Client: My target is SaV-like, from an uncultured Caudovirales phage.

Target sequence: MSFFVKKAEPKEIKIPQRIRNLDRASLLQWFDNSIMSLGASFDKWRYHDGPIGEVDDAIIALNNIWEELQGRVDAHN

Starting antibody Fv: VH: QVQLQESGPGLVKPSETLSLTCTVSGGSIDTGDHFWTWIRQSPGKGLEWIGHISINGSTIYNPSLKSRLTISIDTSKTQFSLKLSSVTAADTAIYYCVRAYLSIDKQIWGQGTMVTVSS VL: DIQMTQSPSSLSASVGDRVTITCQASQDGDAALNWYQQKPGKAPKLLIYDTDDLNTGVPSRFSGSGSGTDFTFTISSLQPEDIATYFCQHEDLNSMAFGGGTKVEIK

Co-folded model of the target and the binder:
């Protein structure tokens, strides 16, 4: 069985309304916070018996904010 | 497993300050995109948001309560707290602490604690 | 401030029935609309966020729809474990408004 991925149109990602409602300054501040949170949660998992679920949450959070940032850049251009 | 537990007096006299603490176990309070939130539910009146605090130091309060309200975090004790001054019978409710995220659809609720304002 | 009018305040239905609950916002706020389930003695549980997105682990018989000021929550086939009170919530980072709740019972 082959697992070749077909070329497809990009699927629309639904970004949480809370993120879509942020002004630019707040969105950038939360992006910076999400970077810090990923690093901290990873360090806790790696060295301090922290839960992997918090690392997963930090990755998802960072990605959602990044998608909104990119979407605003694309709309401007 | 992250768990939240409210604690504080179940009975508060009118005009005094209601003080509650939410203790967080099994997870972090000093990281993440969390909103540390207080919500109350009065008998027969439903759910009312009180306010929240984020680790960025930002507090946002319900305008109807703002003049009497303080929410704070104590990272050394893994707790956040609520103070509501000058209480009346209208402040009688079940008080919940909640961890919510900005950017994902997760919430963790405490079990709630009943606070009665009575002479 | 946005006020949420939720209806009905209570209903009774049979197992397998389709149940519909509505919420109306006093104005279009461009905010998230969420739905919660609360069983007696328990904290509310988030079922649906952002109008129509099912929270993780929530059965597919639950759904939401709506736009602007008018929102609908549906249980496609009522089950005995769905006895609870349901709330809508209109939220943004600066405020939250909850509906008055709908108590759902089995006939």

Consultant: Every structure and effect I describe comes from a predictive model, with no binding measurements behind it.

Client: Numbering sequentially along each chain, with H: for heavy, L: for light and no prefix for the target, what do H:G32L and H:S54H do together?

Consultant: Predicted binding stays about the same, so the starting design remains the incumbent. In CDR-H1, H:L32 keeps the glycine's backbone hydrogen bond to S37 and adds contact with N33 and M36. In CDR-H2, histidine rests against W30 as serine did. Losses nearby, including H:T31's contact with A40, may cancel the gain.

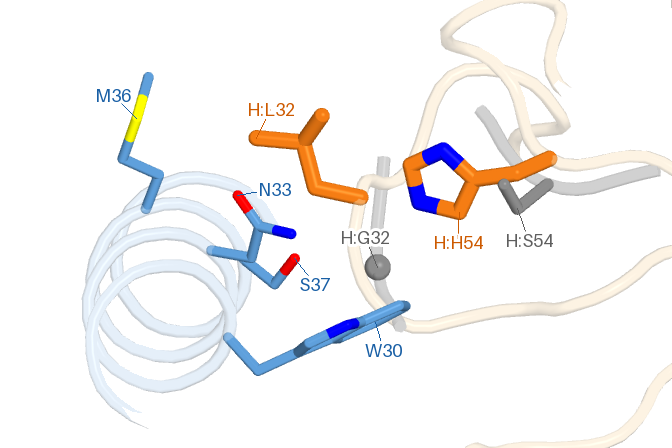
H:G32L and H:S54H are overlaid near target W30, N33, M36 and S37, with old side chains gray, new ones orange and target residues blue. These views use one predicted model apiece and draw its polar contacts as dashes; some don't hold up in repeat predictions, and the text doesn't count them.

Client: What about H:T31A with H:R99F?

Consultant: The modelled interaction gets weaker, and the incumbent stays. H:T31 lies against A40, while H:R99 in CDR-H3 forms a salt bridge with E54. Phenylalanine cannot supply that positive charge, which is a plausible cause, but the variant's placement is too uncertain to show what either substitution does.

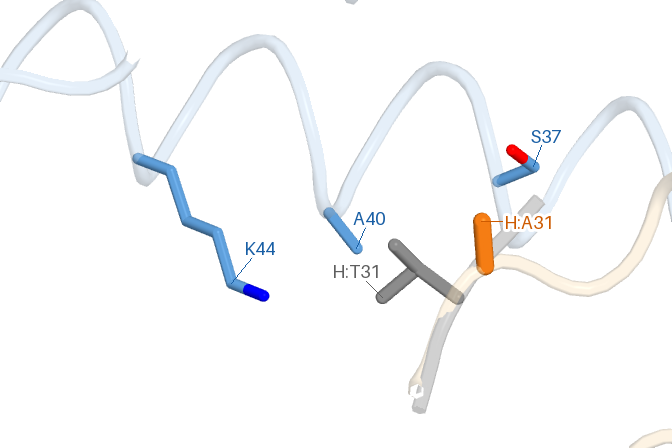
H:T31A is shown with target S37, A40 and K44.

Client: And H:G26D with H:D30G?

Consultant: This pair is predicted to be harmless, though it does not displace the incumbent. Glycine at H:30 gives up the salt bridge to K44, and H:D26, replacing a glycine that only grazed P51, takes it over. K44 can apparently be reached from either CDR-H1 position, although the new aspartate also sits near the like charge of E54.

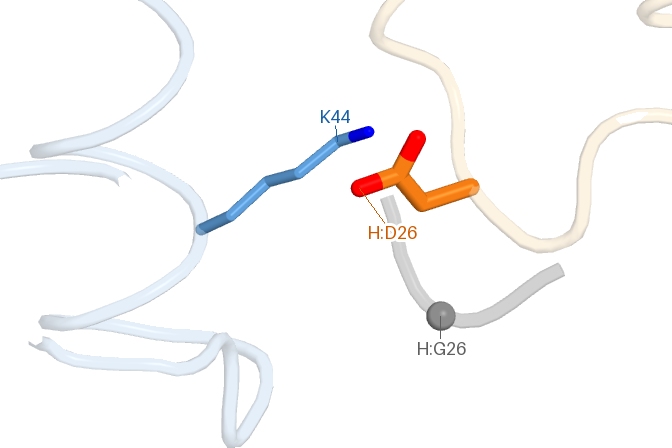
H:G26D is overlaid on the earlier binder beside target K44.

Client: How does a design with H:S28G, H:I104N, L:D30L and L:E91Q fare?

Consultant: It is less likely to bind, by the model, and is dropped. In the incumbent, H:S28 hydrogen-bonds to K44 and E54, H:I104 lies against D57, I60 and A61, L:D30 has a backbone hydrogen bond to N21, and L:E91 pairs with R18. The substitutions remove a hydroxyl, a hydrophobic side chain and negative charges at once. With no reliable placement, I cannot apportion the blame.

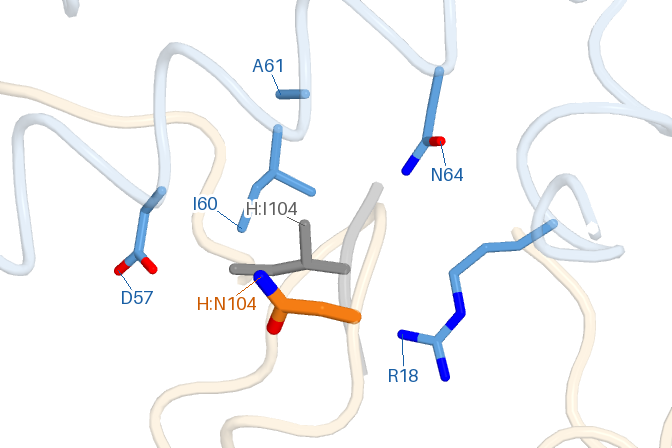
H:I104N is shown with target R18, D57, I60, A61 and N64.

Client: What does H:D33L do alone?

Consultant: It is predicted to improve binding, and this design becomes the incumbent. The aspartate lay against W30, whereas leucine settles among S34, S37, D57 and A58, on the target's helices. I infer that an uncharged, hydrophobic side chain fills this spot without the cost of burying a charge near D57. Neighbours adjust too: H:L102 gains contact with I19, and the backbone hydrogen bond to S37 passes from H:G32 to H:T31.

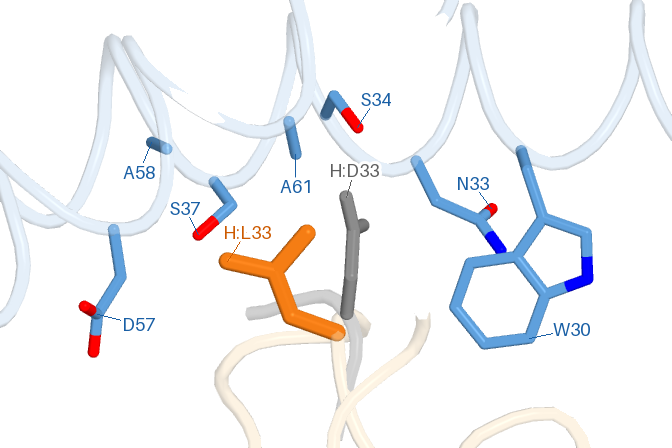
H:D33L is shown with target W30, N33, S34, S37, D57, A58 and A61.

Client: From there, what about H:L33S, H:Y101V, H:L102Q and H:I104W?

Consultant: The modelled interaction gets much weaker, so none is kept, and the new contacts cannot be trusted. Serine shortens the leucine just gained, valine removes the ring lying on D57, and glutamine puts a polar group where H:L102 meets hydrophobic I19, W30 and I65. Tryptophan adds bulk at H:104, which now only brushes R18. Any of these could contribute.

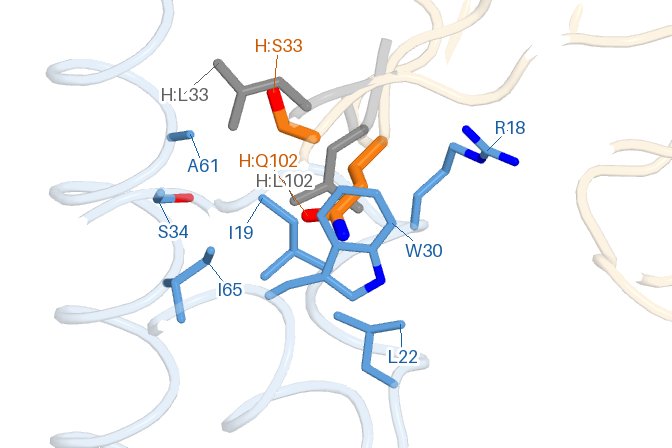
H:L102Q and H:L33S are overlaid on the earlier complex, with target R18, I19, L22, W30, S34, A61 and I65.

Client: What happens with H:G27L and H:F35L?

Consultant: Together they are predicted to impair binding, and the incumbent holds. H:L27 presses against E54, which glycine scarcely reached, and H:S28 loses a hydrogen bond to that glutamate. H:L35 still meets W30, but without an aromatic ring. Either crowding of a polar contact or a poorer fit against tryptophan could explain it.

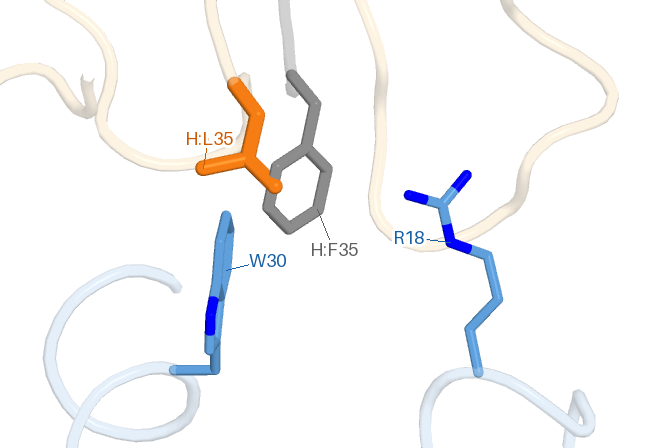
H:F35L is shown with target R18 and W30.

Client: And H:S54T by itself?

Consultant: Predicted binding is essentially unchanged, so serine stays. It has no lasting target contact in the incumbent, and threonine only skims W30. H:T31 loses its backbone hydrogen bond to S37 at no evident cost. H:54 seems peripheral, which fits the earlier histidine design.

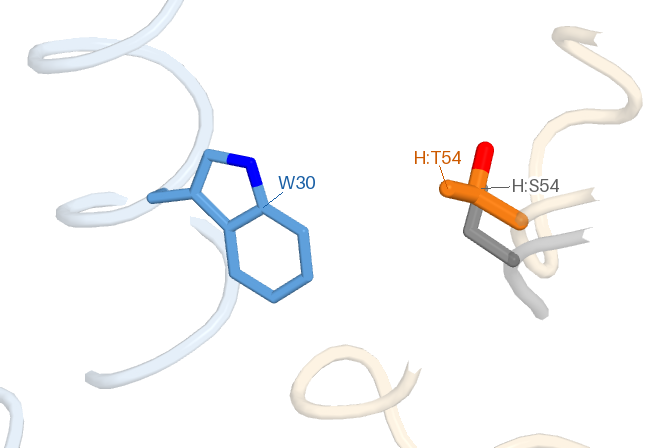
H:S54T is shown beside target W30.

Client: What about L:E91Y, in CDR-L3?

Consultant: That is predicted to be very harmful, and the glutamate is retained. L:E91 lies against R18 and forms a salt bridge with it. Tyrosine is neutral and bulkier, and the model no longer finds a dependable binding arrangement. Since nothing else changes, this position clearly matters to the prediction, probably through the charge pair.

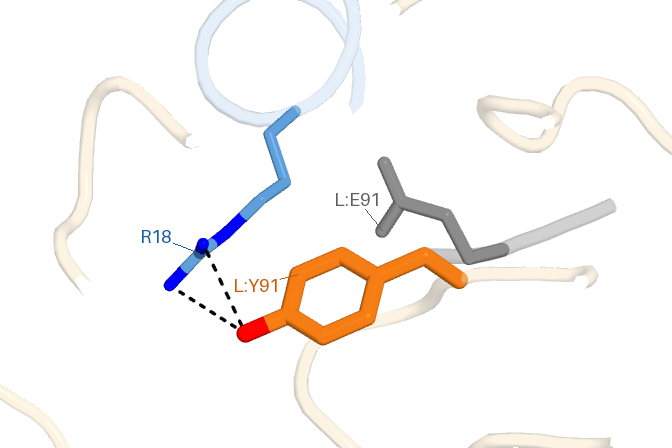
L:E91Y is shown beside target R18.

Client: How about H:H34W, H:A100P, H:L102H and L:L93F?

Consultant: By the model, this design is far less likely to bind, and it is set aside. H:H34 and H:A100 have only glancing contacts, with W30 and R18 respectively. H:L102 sits against I19, W30 and I65, and L:L93 against R18 and L22. Larger rings might crowd these surfaces, and proline might distort CDR-H3, but the pose is too uncertain to tell.

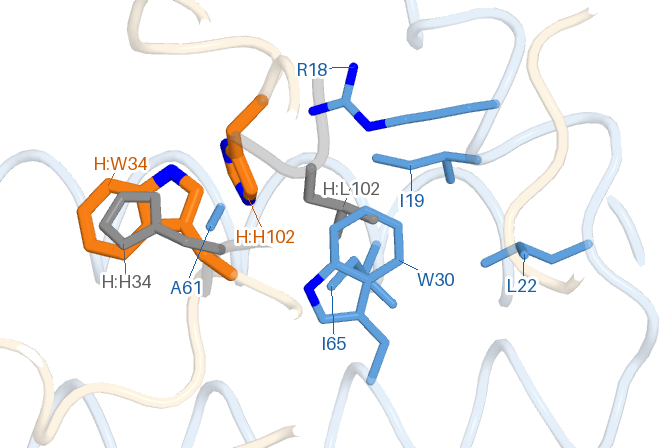
H:L102H and H:H34W are shown with target R18, I19, L22, W30, A61 and I65.

Client: What do H:H34Y and H:I104T give?

Consultant: The modelled interaction gets much stronger, making this the new incumbent. Where histidine hardly reached W30, H:Y34 lies against D57 and hydrogen-bonds to it, a natural role for a ring carrying a hydroxyl. H:R99 gains a salt bridge to D57, and H:K106 gains contact with it too. H:T104, like isoleucine, only brushes R18. The contacts point to the tyrosine, but neither substitution appears alone, and both carry forward.

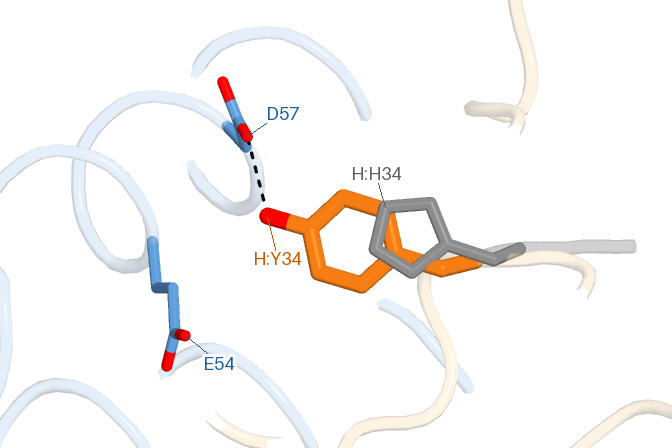
H:H34Y is shown with target E54 and D57.

Client: And H:Y101T with L:E91K?

Consultant: They are predicted to impair binding severely, so the incumbent stands. H:Y101 covers D57, hydrogen-bonds to the backbone of D57 and A61, and bonds to R18 through its own backbone. Threonine keeps only a faint touch on R18. Meanwhile, L:K91 replaces the salt bridge with a positive charge beside positive R18. Both look unfavorable, and the charge reversal fits the earlier result at L:91.

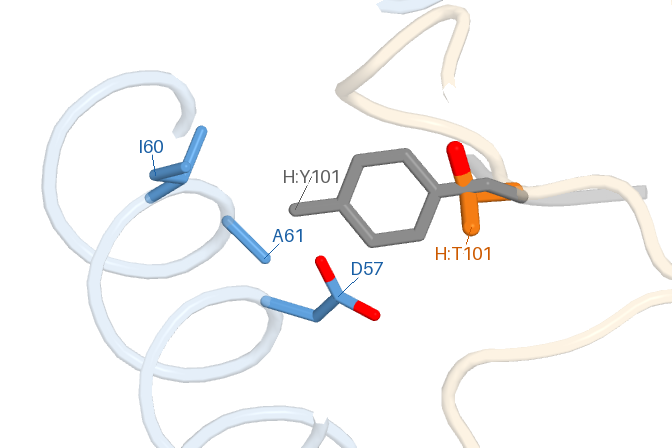
H:Y101T is shown with target D57, I60 and A61.

Client: What does H:G32P do?

Consultant: It is predicted to be harmless, with no real gain, so glycine stays. Proline trades the backbone hydrogen bond to S37 for close contact with N33, M36 and S37, and H:Y34 picks up contact with E54. The exchange appears about even.

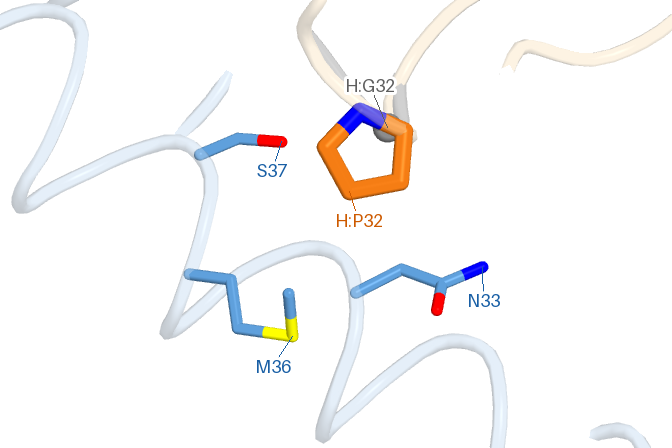
H:G32P is shown with target N33, M36 and S37.

Client: What about H:Y101F, H:L102I, H:S103A and L:G29T?

Consultant: This design is more likely to bind, by the model, and takes over as incumbent. H:F101 gives up tyrosine's hydrogen bonds to the D57 and A61 backbone, but keeps the backbone bond to R18 and lies across D57, I60 and A61. H:I102 meets R18 and W30, where leucine met I19, W30 and I65. H:A103 rests on I60, A61 and N64, where serine touched P16. Neither residue at L:29 holds a contact. Elsewhere, H:N56 bonds to N33 and H:K106 pairs with D56. Shedding hydroxyls may suit the nonpolar I60 and A61 patch, though no single substitution can take the credit.

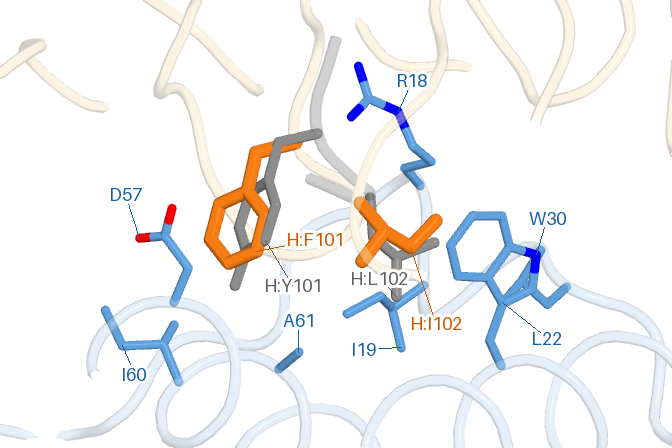
H:Y101F and H:L102I are shown with target R18, I19, L22, W30, D57, I60 and A61.

Client: And H:G32P now, together with L:D30Y?

Consultant: The pair is predicted to be harmful and is not kept. H:P32 contacts N33 and S37, its backbone hydrogen bond moving from S37 to N33, while H:N56 loses its bond to N33. L:Y30 keeps the aspartate's backbone bond to N21 but loses the one to Q17. Proline alone was neutral, which casts suspicion on the tyrosine, although that was on a different incumbent.

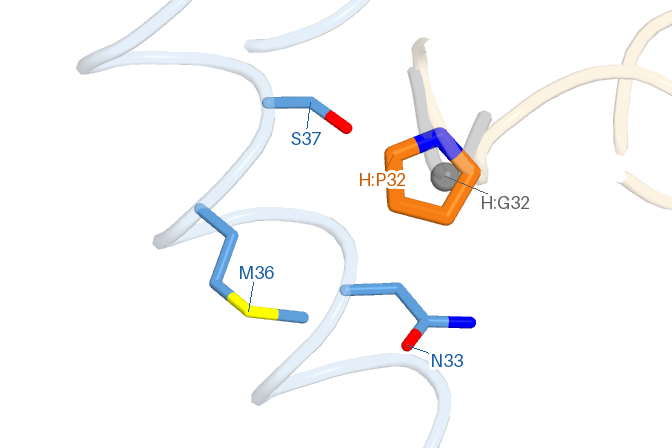
H:G32P is shown with target N33, M36 and S37.

Client: How do H:T31K, H:Y34V, H:I102W and L:L93V fare?

Consultant: The modelled interaction weakens sharply, leaving the incumbent in place and the variant without a credible pose. Valine cannot reproduce H:Y34's hydrogen bond to D57, and tryptophan may be too large beside R18 and W30. H:K31 puts a positive charge at a position grazing S37, K44 and E54, and L:V93 shortens the side chain touching L22. Their separate effects are unresolved.

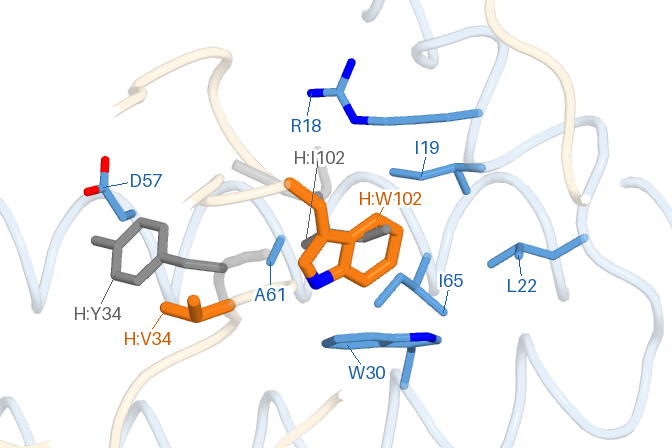
H:I102W and H:Y34V are shown with target R18, I19, L22, W30, D57, A61 and I65.

Client: Which design is best overall?

Consultant: The incumbent, carrying H:D33L, H:H34Y, H:Y101F, H:L102I, H:S103A, H:I104T and L:G29T. It is predicted to bind far better than the starting design, and its interface is modelled with confidence.

Its sequence is: VH: QVQLQESGPGLVKPSETLSLTCTVSGGSIDTGLYFWTWIRQSPGKGLEWIGHISINGSTIYNPSLKSRLTISIDTSKTQFSLKLSSVTAADTAIYYCVRAFIATDKQIWGQGTMVTVSS VL: DIQMTQSPSSLSASVGDRVTITCQASQDTDAALNWYQQKPGKAPKLLIYDTDDLNTGVPSRFSGSGSGTDFTFTISSLQPEDIATYFCQHEDLNSMAFGGGTKVEIK

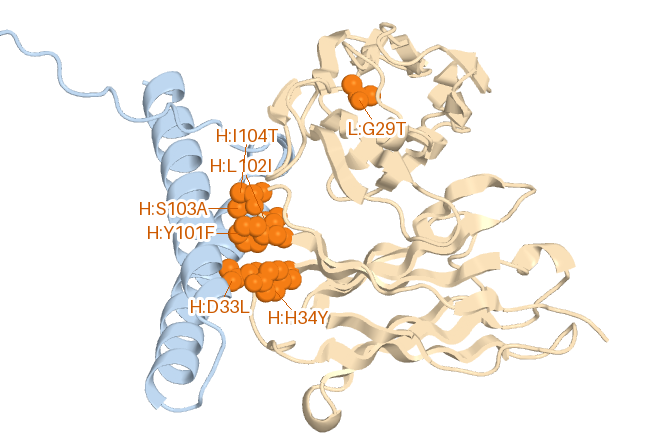
The whole final complex is shown with the target pale blue, the binder pale orange and side chains that differ from the start as orange spheres.

Client: So what does this target want from a binder?

Consultant: The predictions favor a hydrophobic center with matched charges around it. The best single-substitution evidence supports leucine at H:33, among S34, S37, D57 and A58, and glutamate at L:91, facing R18.

Around D57, they favor tyrosine at H:34, with positive H:R99 and H:K106 alongside. CDR-H3 does best with an aromatic ring at H:101 and alanine at H:103 over I60 and A61, and a branched aliphatic residue at H:102 against W30, though that evidence comes from combined substitutions. At the edges, the best design keeps H:S28 bonded to K44 and E54, an acid near K44, L:D52 and L:D53 paired with K14, and L:D30's backbone bonded to Q17 and N21.

H:32 and H:54 appear tolerant but offer little. Avoid removing or reversing the charge at L:91, and be wary of shrinking H:33, H:34 or H:101 or putting polar or bulky residues at H:102, since every design that does so has weaker predicted binding.